The target is Suppressor of fused protein (SUFU).

Target sequence: MSTPESATVAFPHNWTADLLKTLPMIAPARQFTYPRQIAGEEDTLARGALLLMVRPPAGGSFLATCALGFTDPSVPSGLFPCPNPDELCAVAGGYAYIIDTLQPERSTHIPLKPVVEVLPVPSHHLLVFTGFHTIYAWGANGQAWHTQRLSWEGIRITGIEGDALHGTGWNMLTDQDVPFTVDLRNGQHQGGGFS

Starting antibody Fv, numbered sequentially along each chain: VH: QVQLVQSGAEVKKPGASVKVSCKASGYTSTDYYIHWVRQAPGQGLEWMGYIDIKNGETKYNEKFRGKATMTSDTSASTAYMELSSLRSDDTAVYYCARTKTITGEEYYWGQGTTVTVSS VL: DIVMTQSPSTLSASVGDRVTITCKASQDIDGLLAWYQQKPGKAPKLLISDDNVLVSGVPSRFSGSGSGTEFTLTISSLQPDDFATYFCQQLFQYPATFGQGTKLEIK

In silico complex, binder last:
């Protein structure tokens, strides 16, 4: 599991970013909240946020406020470069947001709650997200694929060989972690624990 | 088949303590969580906390912090919950339940242990 | 703490009826909700995981739905075995609170 401070530079990227511990005393001119705050709707920031100062190559710095999903330390938070060098992935307590750093009002919330592992796969130009039930892949042009359900609860990635992503999913009827493979090219799987 | 077998019913006086056990049978995996859930007579279910059986890490509902102490014996596949300074309102059935992940549902439940506190 | 409020507290129904039990969360729980059935003197039994996924072996007359803060358990045609108490539980944030329960009784 990657941490914010240990994220590797697996893809070239045109931005820089720093995690902030507290809000700046002087508010930056450009600020964006993920998801966007709408007056009168629920406060998505109630559990806290991951705060980033993001510096794209053009358009000026901005503060990104990314709502936390979970506060448990066993789910990740951190920053990851994406296959698209102008995109940034912010993971806030297992909620993953893909931010277009040149147009920061554009973002995608990865549909896994939570993301428990983020795995760069440069050989296939994918940023791969593991949840408790499925695996999701983000490419240079958006979503590459999303698997069918692999597990009743819990996924562990065990390795990559060629085009195959190997892992285990849990079968609740047998209480066994059952091997699966996922084809990195299209997200189709064989095996797994969900049956 | 997965089973959680709990220790037997206990009758205690106020001020005493009691230790309830919950033994998992089946596989040798230690990659799961044991939760404790209380049900007072005629009442609903209250989540008390969990223990990660692999490493002994715990999370408590603040209502029960100081009242309950959860421990485990990984090699015996057994979780324990000790209730201290018992009062009559601690009378309840105490269930253990098992989850696979931190947000997982309680897929397997023990049969429950009745603790009665009376003078 | 997230408060889970079930309604009704008690529901009287006849065999064959369609019944609906509602659970409301005090904040958005992102669909991380489970439903349990409990019969007198027995441990709870998981029926529905992740608000709408039916556990293997649970009859197909049970279904879950909902979003945001409001979730429902539906029994499409009530059978004698379904008279029990039903609990919801949120799994989004610790403490992982339960609703107060809905007792489903024979009319």
């Amino acid at each position: 599991m990657s941490t914010p401070e240990s994220a590797t530079v697996a893809f070239p990227h045109n931005w820089t970013a720093d995690l902030l511990k507290t809000l700046p005393m002087i508010a930056p001119a450009r600020q964006f909240t993920y998801p966007r705050q709408i007056a009168g709707e629920e406060d998505t920031l109630a559990r806290g946020a991951l705060l980033l100062m993001v510096r794209p190559p053009a358009g000026g710095s901005f503060l990104a406020t990314c709502a936390l999903g979970f506060t448990d330390p066993s789910v990740p938070s951190g920053l990851f470069p994406c296959p698209n060098p102008d995109e940034l992935c912010a993971v806030a307590g297992g909620y993953a947001y893909i931010i277009d750093t040149l147009q920061p009002e554009r973002s995608t919330h990865i549909p896994l709650k939570p993301v428990v592992e983020v795995l760069p796969v440069p050989s296939h130009h994918l940023l791969v997200f593991t949840g408790f039930h499925t695996i999701y892949a983000w490419g240079a042009n958006g979503q590459a694929w999303h698997t069918q359900r692999l597990s009743w609860e819990g996924i562990r990635i065990t390795g990559i060989e060629g085009d195959a992503l190997h892992g285990t999913g849990w079968n609740m009827l047998t209480d066994q972690d059952v091997p699966f493979t996922v084809d990195l090219r299209n997200g189709q799987h064989q095996g797994g624990g969900f049956s | 088949q997965v089973q959680l077998v709990q220790s037997g019913a206990e009758v205690k006086k106020p001020g005493a303590s009691v230790k309830v056990s919950c033994k998992a049978s089946g596989y040798t995996s230690t990659d799961y969580y044991i939760h404790w859930v209380r049900q007072a007579p005629g009442q609903g279910l209250e989540w008390m906390g969990y223990i990660d059986i692999k490493n002994g890490e715990t999370k408590y509902n603040e209502k029960f912090r100081g009242k309950a102490t959860m421990t485990s014996d990984t090699s015996a596949s057994t979780a324990y919950m000790e209730l201290s300074s018992l009062r009559s309102d601690d009378t309840a059935v105490y269930y253990c339940a098992r989850t696979k992940t931190i947000t997982g549902e309680e897929y397997y439940w023990g049969q429950g242990t009745t603790v009665t506190v009376s003078s | 703490d997230i408060v889970m409020t079930q309604s009704p507290s008690t529901l009287s129904a006849s065999v064959g009826d369609r019944v609906t039990i509602t659970c409301k969360a005090s904040q958005d729980i992102d669909g991380l909700l489970a439903w349990y059935q409990q019969k007198p003197g027995k441990a709870p039994k998981l029926l529905i995981s992740d608000d709408n996924v039916l556990v293997s072996g649970v009859p197909s007359r049970f279904s879950g739905s909902g979003s945001g803060t409001e979730f429902t358990l539906t029994i499409s045609s009530l059978q004698p075995d379904d008279f029990a108490t039903y609990f919801c539980q949120q799994l989004f944030q610790y403490p992982a609170t339960f609703g107060q329960g809905t007792k489903l009784e024979i009319k």

All structures and outcomes described here are computed predictions, and none has been measured in an experiment.

The first step is light-chain D30Y, in CDR-L1. The aspartate hydrogen-bonds to target Tyr95 and forms a salt bridge with target Lys113. The substitution is predicted to impair binding. Tyrosine still lies against both residues but makes neither polar interaction, which suggests that ring contact is a poor trade for a carboxylate here. The starting design remains the running best.

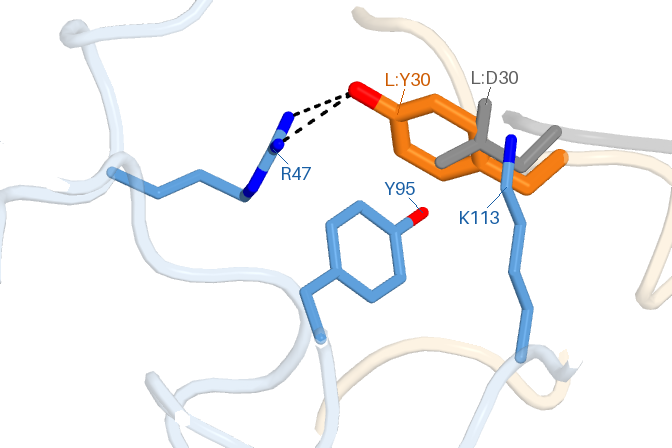
Light-chain D30Y, with the old side chain in gray, the new one in orange, and target Arg47, Tyr95 and Lys113 in blue. These views use one predicted model apiece and draw its polar contacts as dashes; the text counts only contacts that most of the models share.

Next comes heavy-chain K100G, in CDR-H3. This lysine rests against target Glu153 and Trp170 and forms a salt bridge with Asp177. The variant is a far poorer predicted binder. It cannot be placed on the target with confidence, probably because glycine removes both the charge and the packing while making the loop more flexible.

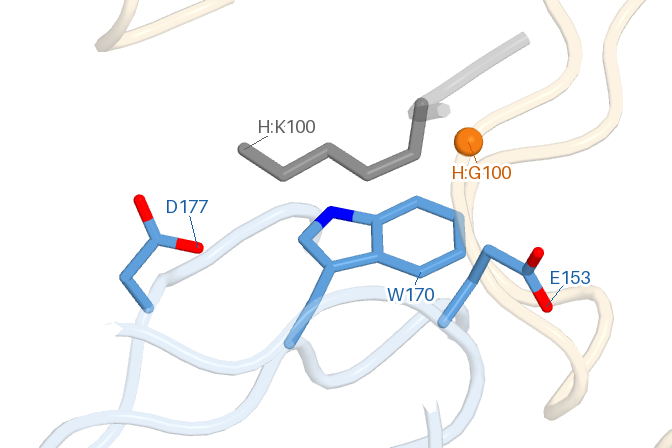
Heavy-chain K100G, laid onto the running best's pose, with target Glu153, Trp170 and Asp177.

Heavy-chain Y107I changes a CDR-H3 tyrosine that sits against target Trp170 and Met172. It is expected to reduce affinity sharply. No reliable binding geometry emerges, but a short, branched side chain plausibly cannot cover the surface that the flat ring does.

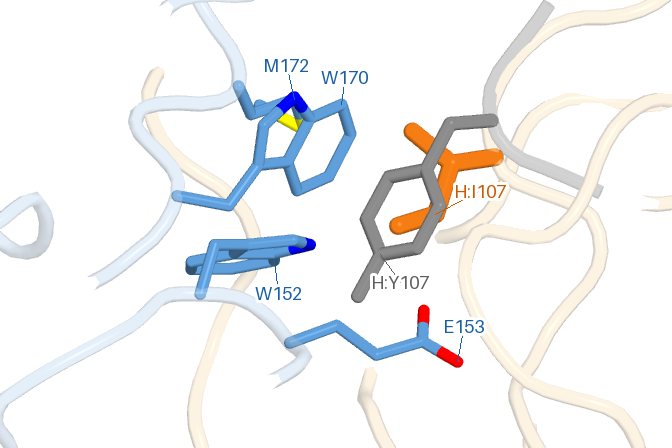
Heavy-chain Y107I with target Trp152, Glu153, Trp170 and Met172.

The following step pairs heavy-chain T103V with light-chain V55W. The threonine contacts target Phe70, and the CDR-L2 valine contacts target Met172. Together they are predicted to destabilize the complex. Both new residues keep those partners, and heavy-chain Val103 also reaches target Phe132. However, heavy-chain Tyr107 loses target Met172, and light-chain Asp50 loses its salt bridge to target Arg149. The bulky tryptophan may displace its neighbours, although neither substitution is tested alone.

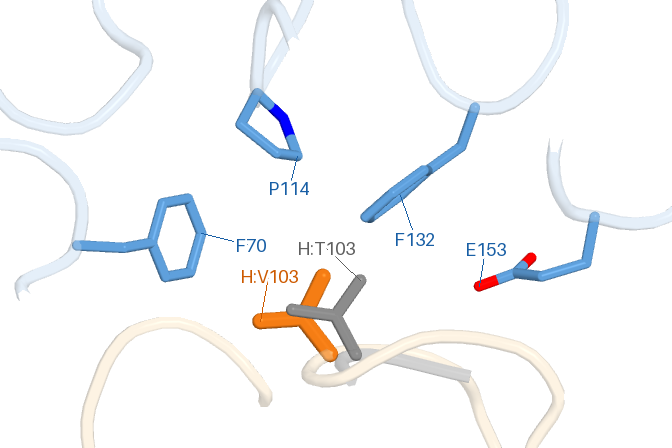
Heavy-chain T103V with target Phe70, Pro114, Phe132 and Glu153.

Heavy-chain R98H is combined with light-chain D28E. The arginine forms a salt bridge with target Asp175, while the aspartate makes a backbone hydrogen bond to target Glu42, close to that residue's negative charge. The pair is predicted to impair binding severely, and the modelled arrangement becomes uncertain. Losing the salt bridge is a reasonable explanation, since histidine is shorter and mostly neutral, but the light-chain change could contribute.

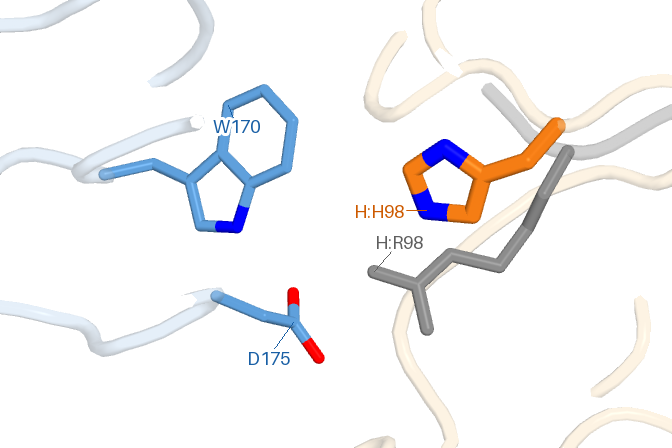
Heavy-chain R98H with target Trp170 and Asp175.

Heavy-chain K100G now returns alongside light-chain L32S. The lysine engages target Glu153, Trp170 and Asp177, and the leucine leans on target Phe70. This combination is expected to reduce affinity greatly, again without a dependable pose. Because K100G does this by itself, the step says little about the serine.

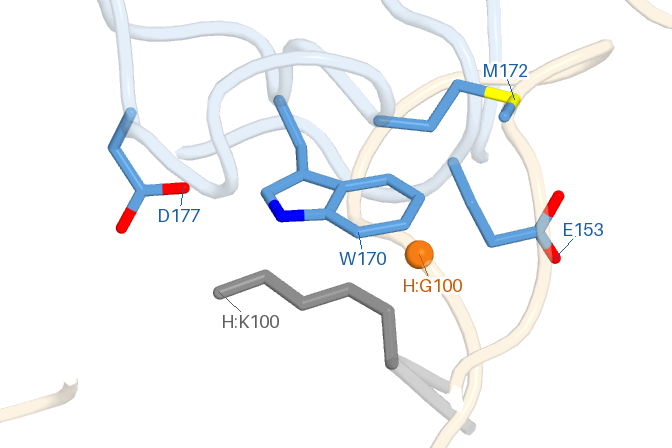
Heavy-chain K100G, superimposed on the running best's pose, with target Glu153, Trp170, Met172 and Asp177.

In CDR-H1, heavy-chain Y27H replaces a tyrosine that only grazes target Thr174, Asp175 and Gln176. Predicted binding is essentially unchanged, and the substitution is not kept. Histidine still brushes Asp175 and Gln176, so this peripheral position seems to contribute little with either ring.

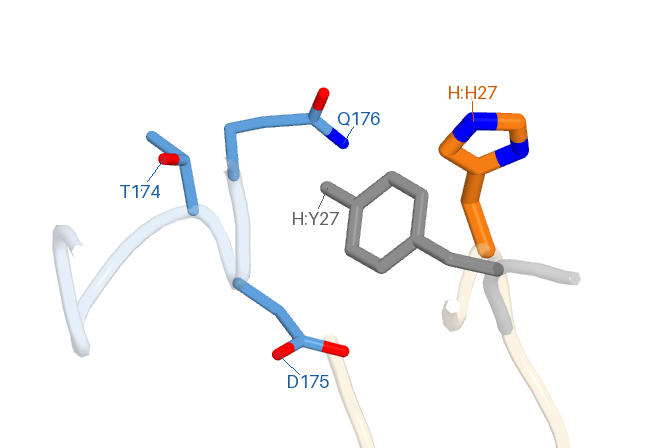
Heavy-chain Y27H with target Thr174, Asp175 and Gln176.

Heavy-chain G104Y adds a large side chain where a CDR-H3 glycine makes only glancing contact with target Glu153. The result is a poorer predicted binder. The tyrosine finds no lasting partner, and heavy-chain Thr103 loses target Phe70, although light-chain Phe92 gains contact with target Tyr95. Glycine may allow a loop shape that tyrosine disturbs.

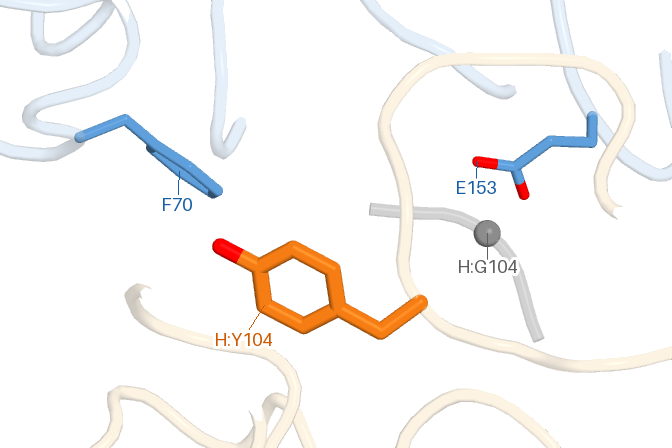
Heavy-chain G104Y with target Phe70 and Glu153.

Another step joins heavy-chain I102L to light-chain D50G. The isoleucine touches target Asp72, while the aspartate hydrogen-bonds to target His133 and forms a salt bridge with Arg149. These substitutions are predicted to destabilize the complex strongly. Leucine preserves the Asp72 contact, whereas glycine has no persistent hold on the target. The missing polar interactions are therefore the likelier cause, though the two effects are not separated.

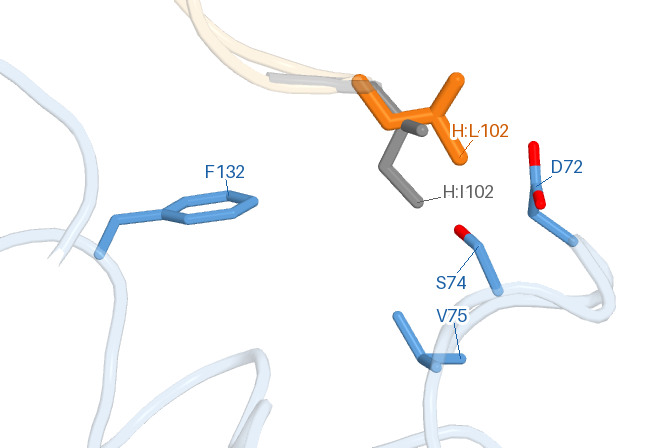
Heavy-chain I102L with target Asp72, Ser74, Val75 and Phe132.

Light-chain D28R reverses the charge of the aspartate whose backbone hydrogen-bonds to target Glu42. Expected affinity stays about the same, so the running best does not change. Arginine merely skims target Asp43, Thr44 and Arg47. Relief of the repulsion from Glu42 may offset the lost hydrogen bond, or the position may simply matter little.

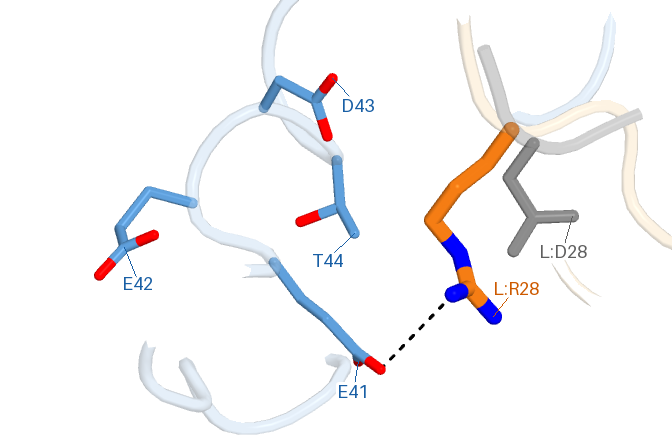
Light-chain D28R with target Glu41, Glu42, Asp43 and Thr44.

Heavy-chain K100Y puts an aromatic ring in place of the lysine that contacts target Glu153 and Trp170 and pairs with Asp177. It is predicted to impair binding greatly, and no trustworthy pose results. Since neither glycine nor tyrosine stands in for lysine, the site appears to call for a slender, positively charged side chain near these two acids.

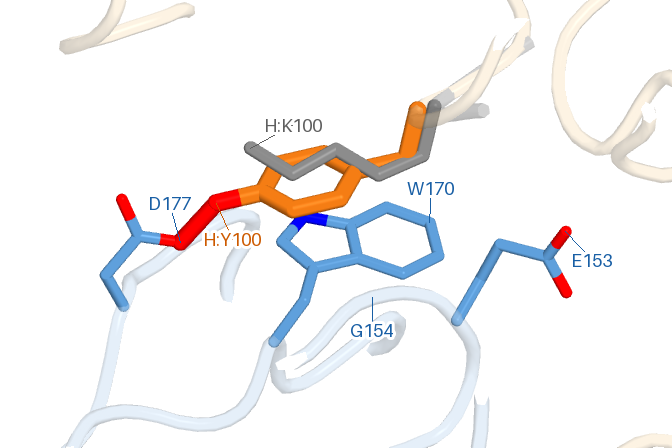
Heavy-chain K100Y with target Glu153, Gly154, Trp170 and Asp177.

Heavy-chain R98N and light-chain D50N each turn a charged residue into a neutral amide. The arginine pairs with target Asp175, and the aspartate engages target Arg149 and His133. This design is a much poorer predicted binder, with no well-defined placement on the target. Asparagine can hydrogen-bond but cannot form a salt bridge, so the result fits a need for charge at one or both positions.

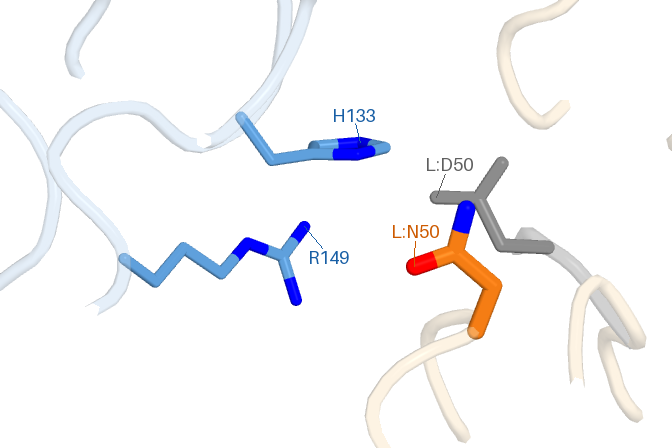
Light-chain D50N with target His133 and Arg149.

Heavy-chain T103L is paired with light-chain V53T. The original threonine lies against target Phe70, and the valine against target Trp152. The pair is expected to enhance affinity greatly and becomes the running best. Heavy-chain Leu103 stays on Phe70, while light-chain Thr53 keeps Trp152 and adds a hydrogen bond to target Arg149. That arginine's salt bridge shifts from light-chain Asp50 to Asp51. Target Asp72 loses heavy-chain Ile102 but gains a salt bridge with heavy-chain Lys59, and light-chain Asp30 adds a backbone hydrogen bond to target Lys113.

Leucine plausibly offers the phenyl ring a better nonpolar surface, and threonine supplies a hydroxyl while retaining valine's shape. Either substitution, or both, could account for the gain.

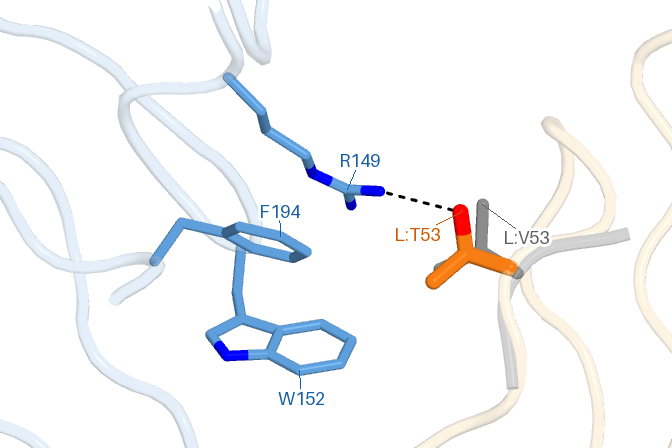
Light-chain V53T with target Arg149, Trp152 and Phe194.

On this new background, light-chain F92K replaces a CDR-L3 phenylalanine that contacts target Arg47 and Gly69. It is predicted to stabilize the complex and is carried forward. Lysine hydrogen-bonds to target Tyr95 and the backbone of Gly69, and it lies along Phe70. These interactions apparently outweigh its proximity to the positive charge of Arg47.

Elsewhere, light-chain Asp50 again engages target His133 and Arg149. The recently gained heavy-chain Lys59 salt bridge and light-chain Asp30 backbone bond disappear, as does the contact between heavy-chain Thr101 and target Phe132.

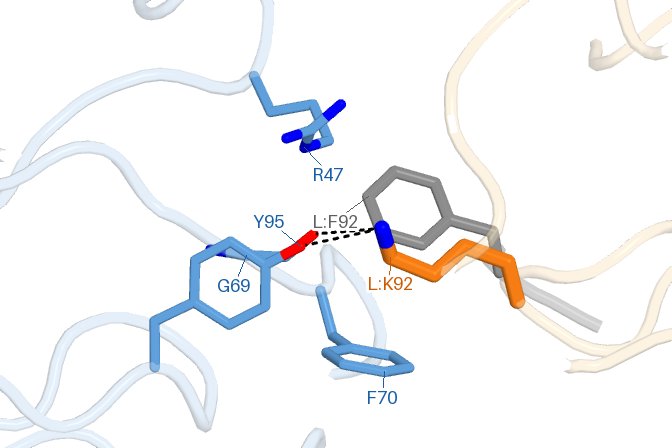
Light-chain F92K with target Arg47, Gly69, Phe70 and Tyr95.

The next step combines heavy-chain T101V with light-chain L32S. The threonine sits against target Glu153, making both side-chain and backbone hydrogen bonds, and the leucine contacts target Phe70 and Phe132. Relative to the running best, the variant is a far poorer predicted binder. Its position on the target is unresolved, and lost hydrogen bonding, lost nonpolar contact or both could be responsible.

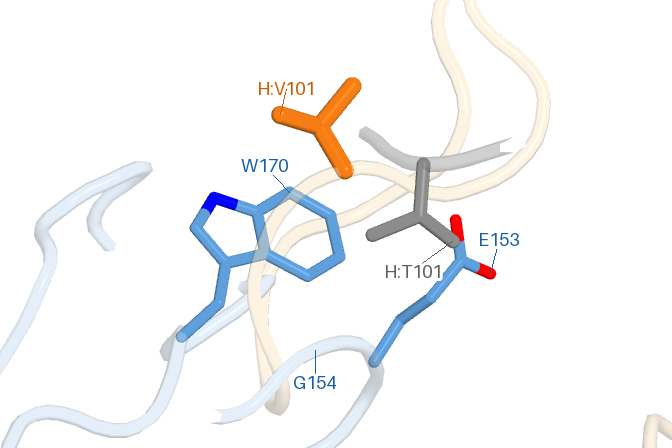
Heavy-chain T101V, laid onto the running best's pose, with target Glu153, Gly154 and Trp170.

Heavy-chain T101V is then made alone, changing the same partner of target Glu153 while leaving light-chain Leu32 in place. It is predicted to destabilize the complex severely, once more with no reliable pose. Valine is nearly the same shape as threonine but has a methyl in place of the hydroxyl, which points to the side-chain hydrogen bond as the important feature. This substitution is also enough to explain the preceding outcome, so the effect of light-chain L32S remains unknown.

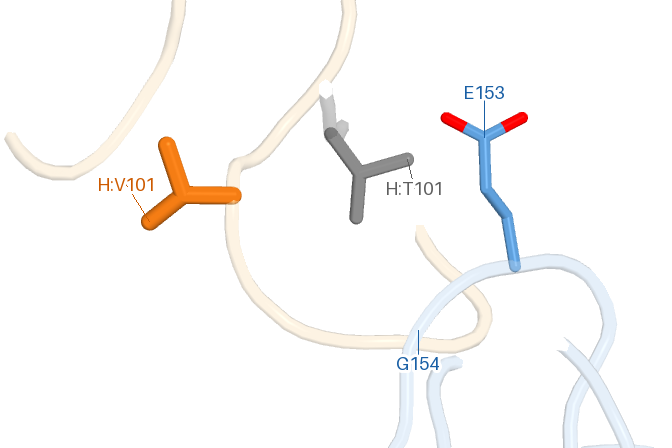
Heavy-chain T101V, superimposed on the running best's pose, with target Glu153 and Gly154.

The best design overall carries heavy-chain T103L with light-chain V53T and F92K. It is a far better predicted binder than the starting antibody, and its interface is modelled with confidence.

Final design: VH: QVQLVQSGAEVKKPGASVKVSCKASGYTSTDYYIHWVRQAPGQGLEWMGYIDIKNGETKYNEKFRGKATMTSDTSASTAYMELSSLRSDDTAVYYCARTKTILGEEYYWGQGTTVTVSS VL: DIVMTQSPSTLSASVGDRVTITCKASQDIDGLLAWYQQKPGKAPKLLISDDNTLVSGVPSRFSGSGSGTEFTLTISSLQPDDFATYFCQQLKQYPATFGQGTKLEIK

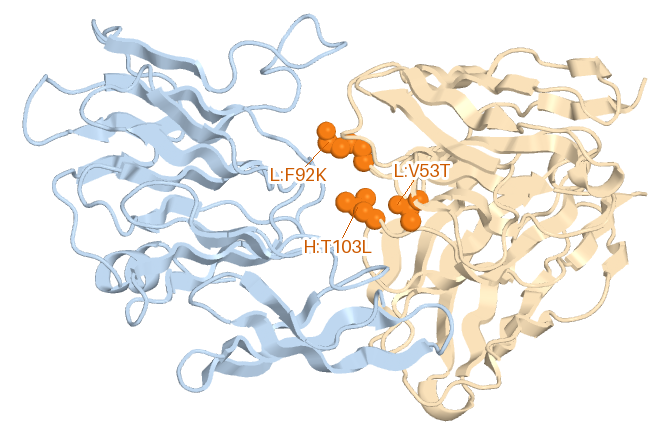
The whole final complex, with the target in pale blue, the binder in pale orange and the side chains that differ from the start as orange spheres.

Against SUFU, the predictions favor a CDR-H3 that complements the acidic and nonpolar surface around target Trp170. The clearest evidence comes from single substitutions in the heavy chain. These support lysine at 100 for target Asp177, a hydroxyl-bearing threonine at 101 for target Glu153, an aromatic ring at 107 for target Trp170 and Met172, and glycine at 104. Heavy-chain Arg98, opposite target Asp175, and the nonpolar heavy-chain Leu103, on target Phe70, are also favored, though only paired substitutions support them.

In the light chain, the predictions favor polar side chains with specific partners: aspartate at 30 near target Tyr95 and Lys113, and lysine at 92 reaching target Gly69 and Tyr95. Paired substitutions further suggest an acid at light-chain position 50 and a small hydroxyl-bearing residue at 53, both facing target Arg149.

The changes to avoid are those that remove the CDR-H3 charges, leave target Arg149 without a partner, or exchange a hydrogen-bonding group for packing alone. Large rings are disfavored at light-chain 30 and heavy-chain 100 and 104, and possibly at light-chain 55. At heavy-chain 27 and light-chain 28, the substitutions tried make little difference to predicted binding.